Student: The target is a DUF2922 domain-containing protein from Holzapfeliella floricola, possibly just one domain of it. Its sequence is: MTNETLTLQLEFKDAEKKTRQLNLEHTKQDLSAELVQQAMNQIVTSHLIDKKGVDAYQSPQAARYIRRTVSDVFAAAKN

The binder is a 125-residue nanobody that starts as: QVQLVESGGGSVQAGGSLRLSCAASGQTFRILEAGWFRQAPGKEREGVAALFPILGATYYADSVKGRFTVSLDNAKNTVYLQMNSLKPEDTALYYCAALVILYGGGGSPSLYDYWGQGTQVTVSA

Structure prediction before any mutation:
Amino acid sequence: MTNETLTLQLEFKDAEKKTRQLNLEHTKQDLSAELVQQAMNQIVTSHLIDKKGVDAYQSPQAARYIRRTVSDVFAAAKN
Amino acid sequence: QVQLVESGGGSVQAGGSLRLSCAASGQTFRILEAGWFRQAPGKEREGVAALFPILGATYYADSVKGRFTVSLDNAKNTVYLQMNSLKPEDTALYYCAALVILYGGGGSPSLYDYWGQGTQVTVSA
């Protein structure tokens, strides 16, 4: 059995120019760069994702899909 | 103007489940982003879960992944948080928040953040 996950990683710089990443699950595949940039700008504006009371998502830098697949070579039977 | 009203909070023992609802009502609007936050006494507010409909995607804090599920019913303009396998550390006042776009002002549509008043969740050991 193959287990597969798809994550959309949004990358920002905060006000101190540190890299901050927001990992989103259950994302649509093949989103256009324009649509993703629009959503990232909305995140910058909305402040709905507020970690530790600091505006961590100030400047969009990149977005990428991360696909992780697990294929078992072996799995022991349950007794 | 839009109002967010939470419901579904209460007391439950560890391992139990609760479903929170956040109903949005008001003038003509659409929900662009929505999420749940929580704050325990003496602690900072933390984001718990969020929906990003334009991306078809969700966010979960590490502490709740696999236990909580956020969803949106567009027909009812209601955001839900299904909380399973609850732990005492989940005890907090839970707020919903939404970024909405308002129509009908005679000009360009405008974006606004709205917050609910909160609903208490208490998890006993």
């Amino acid at each position: 059995m193959t287990n597969e996950t798809l994550t959309l990683q949004l990358e920002f710089k905060d006000a101190e120019k540190k890299t901050r990443q927001l990992n989103l699950e259950h994302t649509k595949q093949d989103l256009s760069a324009e649509l993703v940039q629009q959503a990232m700008n909305q995140i910058v504006t909305s402040h709905l994702i507020d970690k530790k009371g600091v505006d961590a998502y100030q400047s969009p830098q990149a977005a990428r899909y991360i696909r992780r697949t697990v294929s078992d070579v072996f799995a022991a039977a349950k007794n | 103007q839009v109002q967010l009203v939470e419901s579904g909070g209460g007391s439950v023992q560890a391992g139990g489940s609760l479903r929170l609802s956040c109903a949005a009502s008001g003038q003509t609007f659409r929900i662009l982003e929505a999420g749940w936050f929580r704050q325990a006494p003496g602690k900072e507010r933390e984001g718990v879960a969020a929906l990003f409909p334009i991306l078809g995607a969700t966010y979960y804090a590490d502490s709740v992944k696999g236990r909580f599920t956020v969803s949106l019913d567009n027909a009812k303009n209601t955001v839900y948080l299904q909380m399973n396998s609850l732990k005492p550390e989940d005890t907090a006042l839970y707020y919903c928040a939404a970024l909405v776009i308002l129509y009908g002002g005679g000009g360009s549509p405008s974006l606004y953040d709205y917050w609910g008043q909160g609903t208490q969740v208490t998890v006993s050991a």

Where do they meet?

Tutor: Mainly where the nanobody's CDR2 loop lies against a target strand and helix, around target Leu24, Ala39 and Ile43. Numbering is sequential along each chain, and changes always refer to the binder. Every structure and outcome here comes from predicting and comparing complexes, with nothing measured. Each trial builds on the best design so far, the reference, and is judged against it.

Student: Trial 1 is Thr58Asp + Tyr59Asp + Leu99Thr. Thr58 hydrogen-bonds to target Glu25's backbone, Tyr59 touches target Leu22, and Leu99 meets target Gln42 and Ser46. Would you keep this variant or drop it?

Tutor: Drop it; predicted binding suffers. No reliable pose emerges, so its contacts are unknown. Added negative charge near target Glu25 may be unwelcome, but no change is isolated.

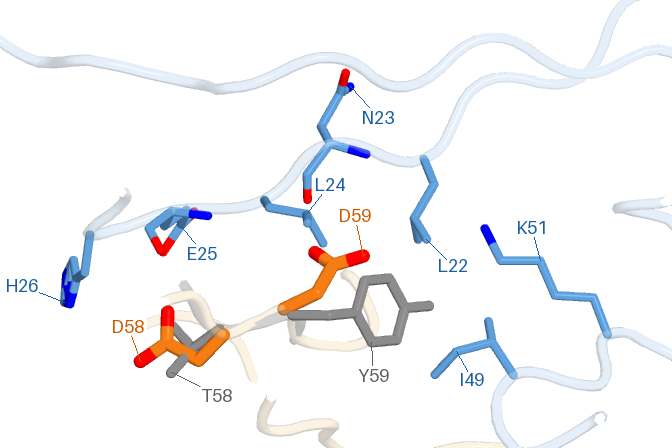
Tyr59Asp and Thr58Asp overlaid on the earlier pose near target Leu22 and Glu25, with old side chains gray, new ones orange and target residues blue. In every panel, a dashed line is a polar contact in that particular model; only those that persist from model to model count as bonds in the text.

Student: Trial 2 is Leu55Val + Leu102Tyr. Leu55 sits among target Leu8, Leu31, Val36 and Ala39, while Leu102 in CDR3 has no steady partner. Tighter or looser?

Tutor: Looser, by prediction, and the binder's placement is uncertain. Either change, or their combination, could be responsible.

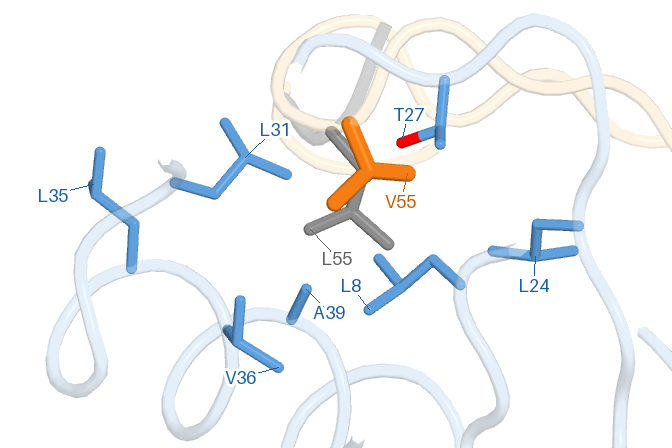
Leu55Val among target Leu8, Leu31, Val36 and Ala39.

Student: Trial 3 is Ala50Ser + Thr58Pro + Leu99Arg, where the old residues touch target Ile49, Glu25, and Gln42 with Ser46, respectively. Is that neutral for binding?

Tutor: No, it's predicted to be detrimental, with no dependable pose. Proline lacks a backbone NH and might disrupt pairing with the target's backbone, though the other changes could matter too.

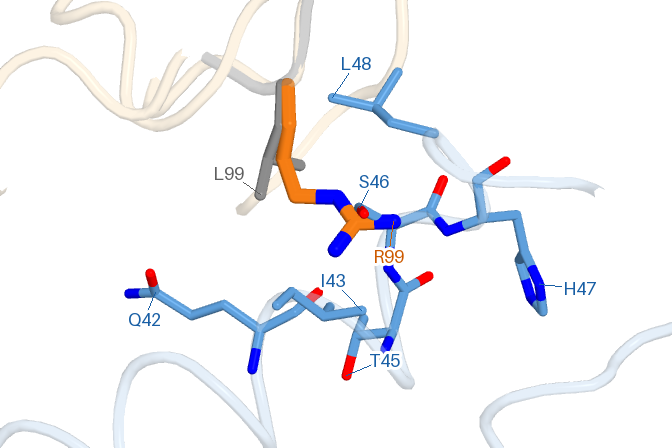
Leu99Arg overlaid on the earlier pose near target Gln42 and Ser46.

Student: Trial 4 is Tyr59Gln alone, replacing the CDR2 ring against target Leu22. Does it weaken or strengthen binding?

Tutor: It weakens predicted binding and leaves the pose unresolved. A flexible, polar glutamine probably covers that leucine less well than a broad ring.

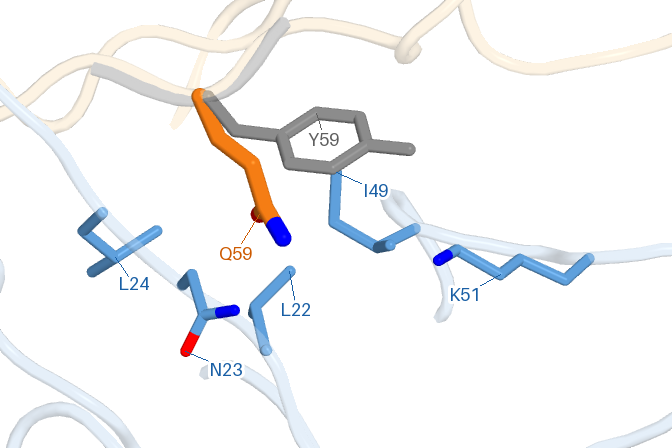
Tyr59Gln overlaid on the earlier pose near target Leu22 and Ile49.

Student: Trial 5 is Glu33Asp + Phe52Trp + Gly56Phe. Glu33 in CDR1 hydrogen-bonds to target Ser46. In CDR2, Phe52 touches target Leu24, Ile43 and Ile49, and Gly56 skims target Glu25 through Lys28. Keep or drop?

Tutor: Drop it; modelled binding suffers, and no clear arrangement appears. The larger rings may crowd the site, or the shorter acid may fall short of its partner.

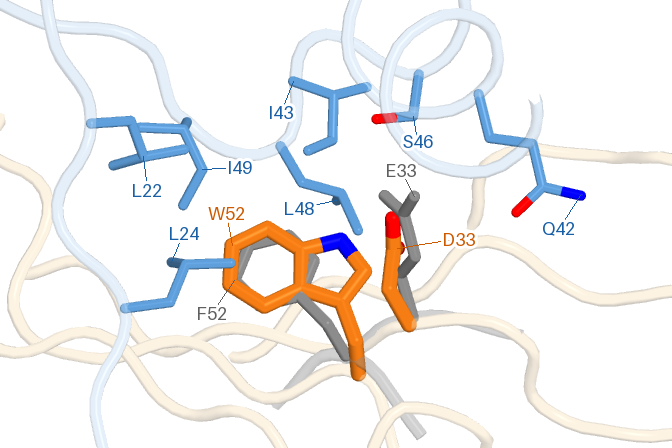
Phe52Trp and Glu33Asp overlaid on the earlier pose near target Leu24, Ile43 and Ser46.

Student: Trial 6 is Leu32Tyr + Tyr59Trp. Leu32 in CDR1 grazes target Gln42, and Tyr59 rests against target Leu22. Tighter or looser?

Tutor: Neither, really, in the prediction, so the reference stays. Tyr32 hydrogen-bonds to target Gln38 and contacts Gln42, while Trp59 covers target Leu22, Leu24 and Ile49. However, binder Ile54 loses target Ala39, and binder Lys65 loses its salt bridge to target Glu25. Gains and losses may cancel.

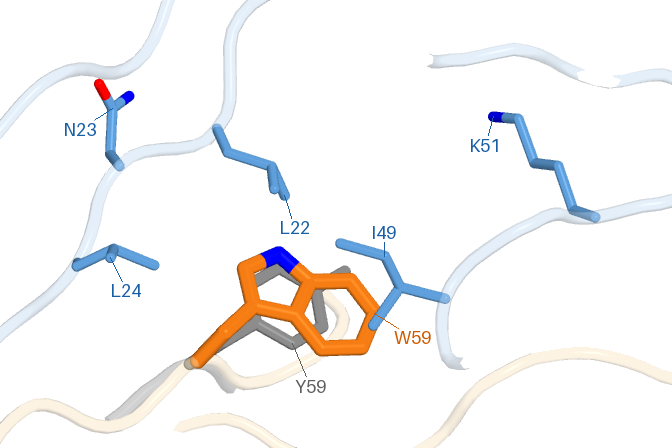
Tyr59Trp beside target Leu22, Leu24 and Ile49.

Student: Trial 7 is Glu33Val. Besides bonding to target Ser46, Glu33 lies against target Gln42 and Ile43. Is this change neutral?

Tutor: No, it's computed to be detrimental, without a trustworthy pose. Valine has neither glutamate's reach nor its hydrogen-bonding group, which may explain the loss.

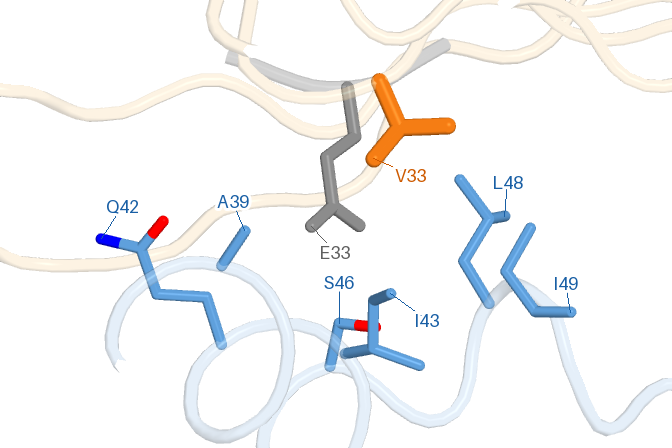
Glu33Val near target Gln42, Ile43 and Ser46.

Student: Trial 8 is Leu55Gly + Asp113Phe. Leu55 fills the hydrophobic patch around target Leu31, and Asp113 in CDR3 touches target Ser46. Does binding weaken or strengthen?

Tutor: It's predicted to weaken, and the binder finds no convincing position. Glycine would leave that patch uncovered and loosen the loop, although Asp113Phe may contribute.

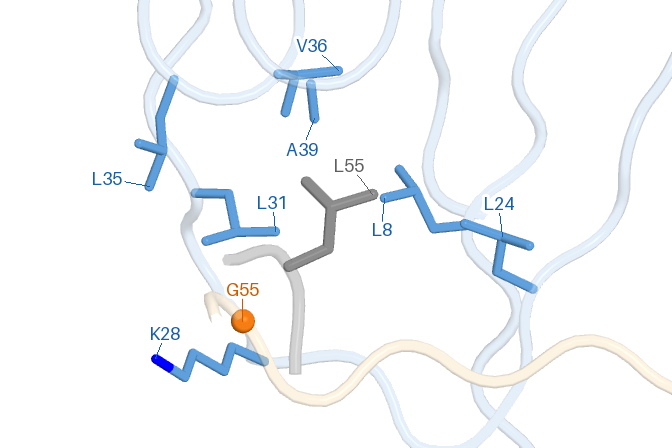
Leu55Gly overlaid on the earlier pose near target Leu31, Val36 and Ala39.

Student: Trial 9 is Glu33Asn + Phe52Trp + Asp113Ser. Both acids contact target Ser46, and Phe52 meets target Leu24, Ile43 and Ile49. Would you keep it?

Tutor: Drop it; expected binding suffers, and the new contacts can't be trusted. Tryptophan again accompanies a loss, perhaps through crowding, but position 33 changes alongside it both times.

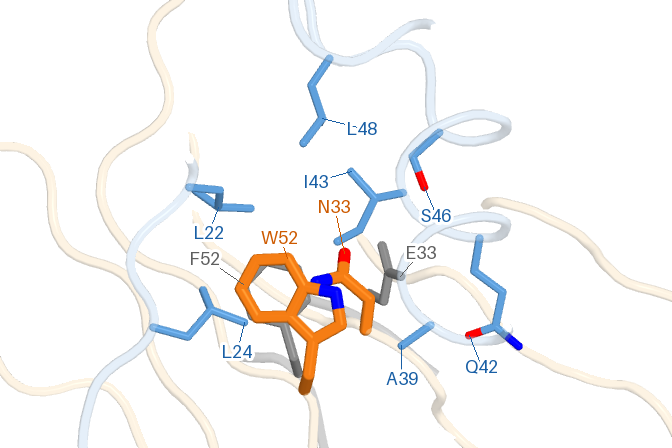
Phe52Trp and Glu33Asn near target Leu24, Ile43 and Ser46.

Student: Trial 10 is Phe52Met alone, within that same hydrophobic cluster. Tighter or looser?

Tutor: Looser, as modelled, with an uncertain pose. Methionine is also hydrophobic, so the ring's flat, rigid shape probably matters.

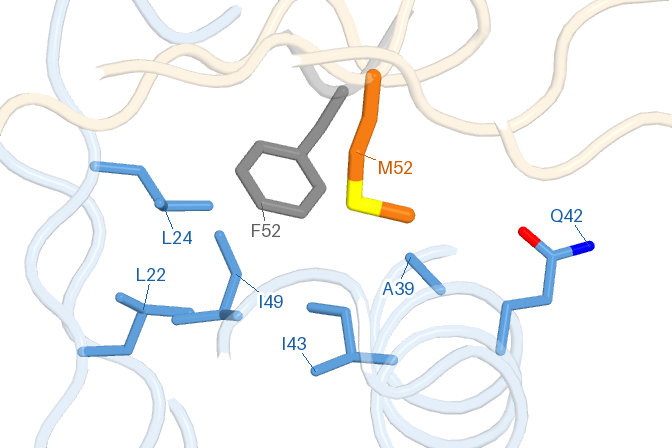
Phe52Met overlaid on the earlier pose near target Leu24, Ile43 and Ile49.

Student: Trial 11 is Phe52Ser, again replacing the ring between target Leu24 and Ile43. Is it neutral?

Tutor: No, predicted binding declines, and placement is unreliable. Small, polar serine would likely leave a gap between those oily side chains.

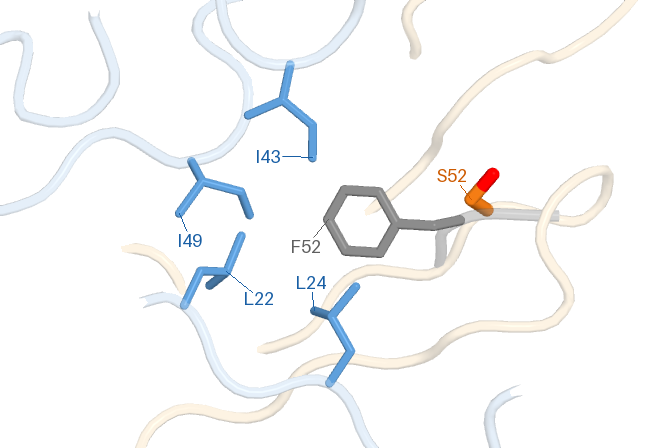
Phe52Ser overlaid on the earlier pose near target Leu24 and Ile43.

Student: Trial 12 is Ala57Asn + Thr58Arg + Leu99Glu. Ala57 touches target Leu24 and Thr27, Thr58 pairs with target Glu25, and Leu99 meets target Gln42 and Ser46. Does this weaken or strengthen binding?

Tutor: It weakens computed binding, with no settled pose. Asparagine may fit poorly in alanine's small space, but the effects can't be separated.

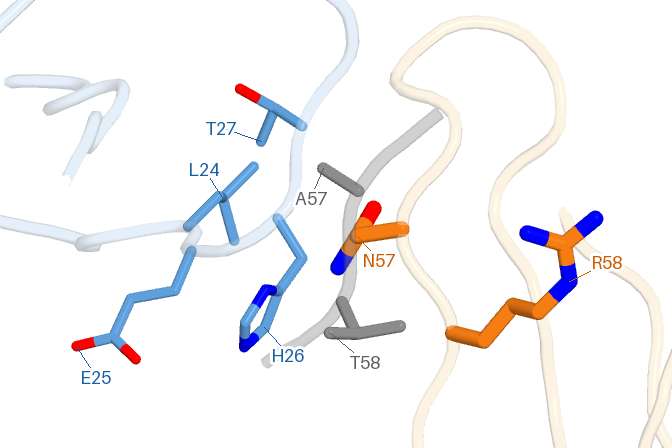
Ala57Asn and Thr58Arg beside target Leu24, Glu25 and Thr27.

Student: Trial 13 is Ile101Arg + Leu102Tyr. Neither old CDR3 residue contacts the target consistently. Keep or drop?

Tutor: Keep it; predicted binding improves, making this the reference. Arg101 only brushes target Gln38, Tyr102 has no steady partner, and binder Ile54 loses target Ala39. The contacts don't explain the gain.

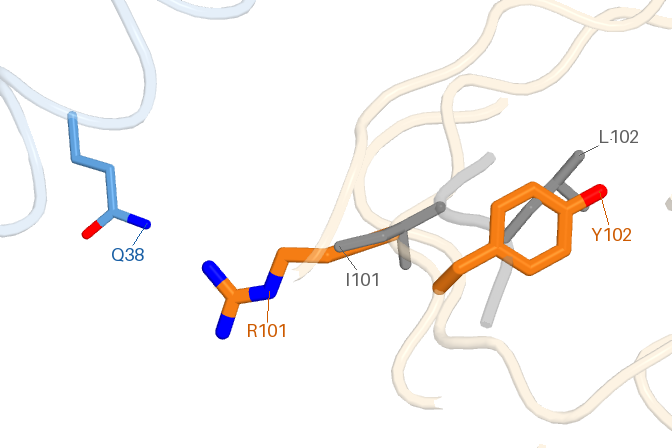
Ile101Arg and Leu102Tyr with target Gln38.

Student: Trial 14 is Pro53Val + Leu99Ala + Tyr102Phe. Pro53 in CDR2 grazes target Lys28, Leu99 touches target Gln42 and Ser46, and Tyr102 lacks a regular contact. Tighter or looser?

Tutor: Much tighter, by prediction, and this becomes the reference. The pose shifts. Phe102 nestles against target Leu22, Ile43 and Leu48, and its backbone hydrogen-bonds to target Ser46. Val53 still grazes target Lys28, and Ala99 has no steady contact.

Binder Phe52 trades target Ile49 for Ala39, while binder Ile54 regains target Ala39 and bonds through its backbone to target Lys28. Binder Glu33 loses its bond to target Ser46, and framework Phe37 leaves target Leu48. Plausibly, removing the hydroxyl makes the ring easier to bury while the smaller Ala99 makes room, but the credit belongs to the whole set.

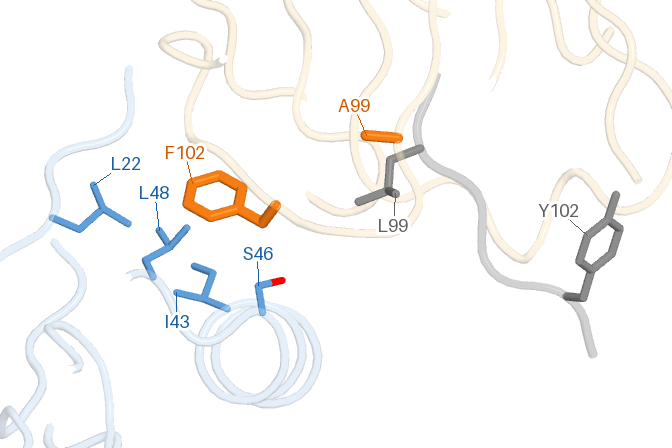
Tyr102Phe and Leu99Ala near target Leu22, Ile43, Ser46 and Leu48, with the old binder overlaid on the new pose.

Student: Trial 15 is Leu55Asp + Phe102Met. Leu55 now touches target Leu31 and Ala39, and Phe102 has the contacts just described. Is that neutral?

Tutor: No, it's predicted to be severely detrimental, with no credible pose. Burying a charge at 55 and losing the ring at 102 could both be costly.

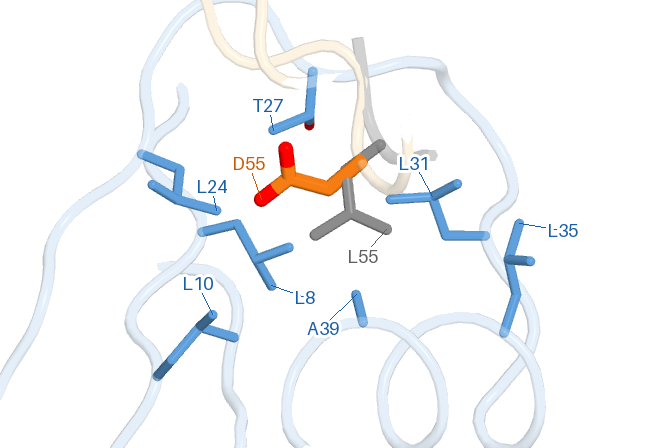
Leu55Asp overlaid on the earlier pose near target Leu31 and Ala39.

Student: Trial 16 is Leu55Val alone. Besides touching target Leu31 and Ala39, Leu55 bonds backbone to backbone with target Lys28. Does binding weaken or strengthen?

Tutor: It's predicted to strengthen, so Val55 joins the reference. It retains the bond to target Lys28 and the contact with Leu31, though not Ala39, and binder Ile54 loses its own bond to target Lys28. Those contacts don't explain the improvement; perhaps a compact side chain suits the shifted pose. In trial 2 the same change comes with Leu102Tyr in the starting design, so context seems to matter.

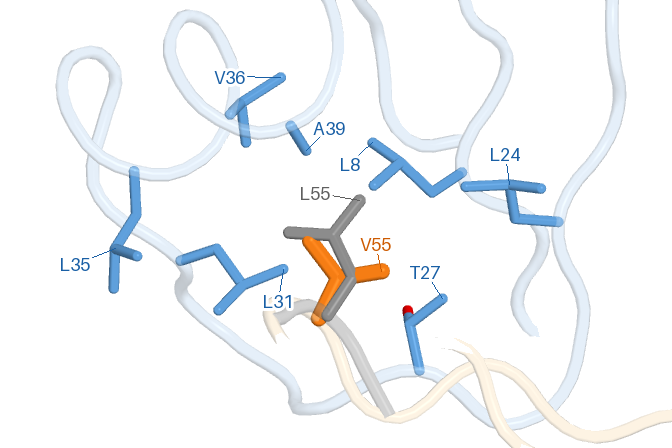
Leu55Val near target Thr27, Leu31 and Ala39.

Student: Trial 17 is Ile54Tyr + Arg101Ser + Phe102Trp. Ile54 lies along the target helix at Leu35, Gln38, Ala39 and Gln42. Arg101 now hydrogen-bonds to the backbone of target Ser46 and His47, and Phe102 sits against target Leu22, Ile43 and Leu48. Keep or drop?

Tutor: Drop it; predicted binding suffers badly, and the pose is undetermined. The bigger rings may overfill their spaces, and serine probably can't reach arginine's partners.

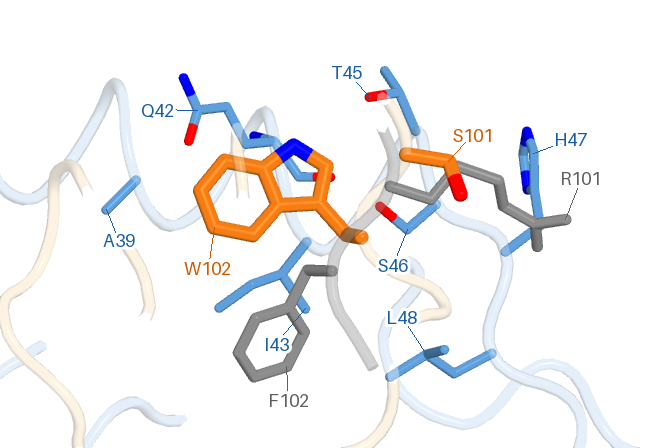
Phe102Trp and Arg101Ser overlaid on the earlier pose near target Ile43, Ser46 and His47.

Student: Trial 18 is Phe102Arg alone, replacing the ring against target Leu22, Ile43 and Leu48. Tighter or looser?

Tutor: Far looser, as computed, with no reliable placement. That hydrophobic patch probably offers little to compensate for burying a charge.

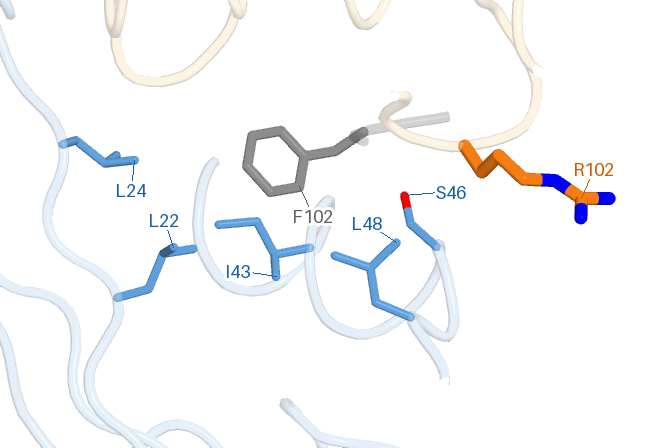
Phe102Arg overlaid on the earlier pose near target Leu22, Ile43 and Leu48.

Student: Which design comes out best overall?

Tutor: The one from trial 16, carrying Pro53Val + Leu55Val + Leu99Ala + Ile101Arg + Leu102Phe relative to the start. Its predicted binding is far better than the starting design's, with moderate confidence in the interface. Its sequence is: QVQLVESGGGSVQAGGSLRLSCAASGQTFRILEAGWFRQAPGKEREGVAALFVIVGATYYADSVKGRFTVSLDNAKNTVYLQMNSLKPEDTALYYCAAAVRFYGGGGSPSLYDYWGQGTQVTVSA

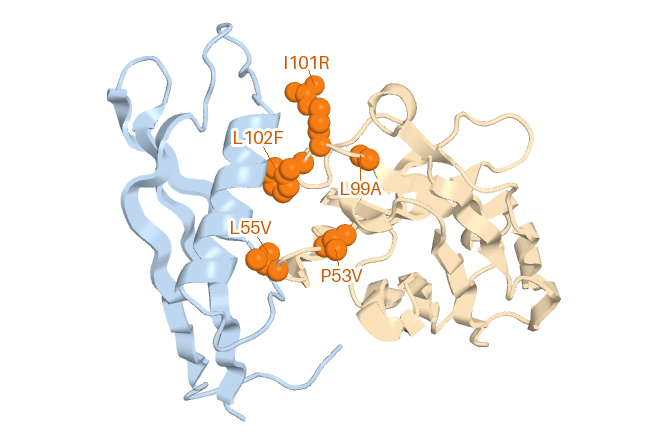
The whole final complex, with the target pale blue, the binder pale orange and side chains that differ from the start as orange spheres.

Student: So what does this target want from a binder?

Tutor: The predictions favor well-fitted hydrophobic side chains flanked by hydrogen bonds to the target's backbone. In CDR2, that means an aromatic Phe52 against target Leu24, Ala39 and Ile43, an aliphatic Ile54 along the helix, a compact Val55 against target Leu31, and a small Ala57 against target Leu24. The backbones of binder Val55 and Thr58 pair with those of target Lys28 and Glu25.

In CDR3, they favor Phe102 against target Leu22, Ile43 and Leu48, together with a small residue at 99 and a long hydrogen-bond donor, Arg101, reaching target Ser46 and His47.

They disfavor arginine at binder position 102 and, at least in the starting design, methionine or serine at 52, valine at 33 and glutamine at 59. Tryptophan at 52 or 102, glycine or aspartate at 55, and replacing Thr58 also look risky, although that evidence comes only from combined changes.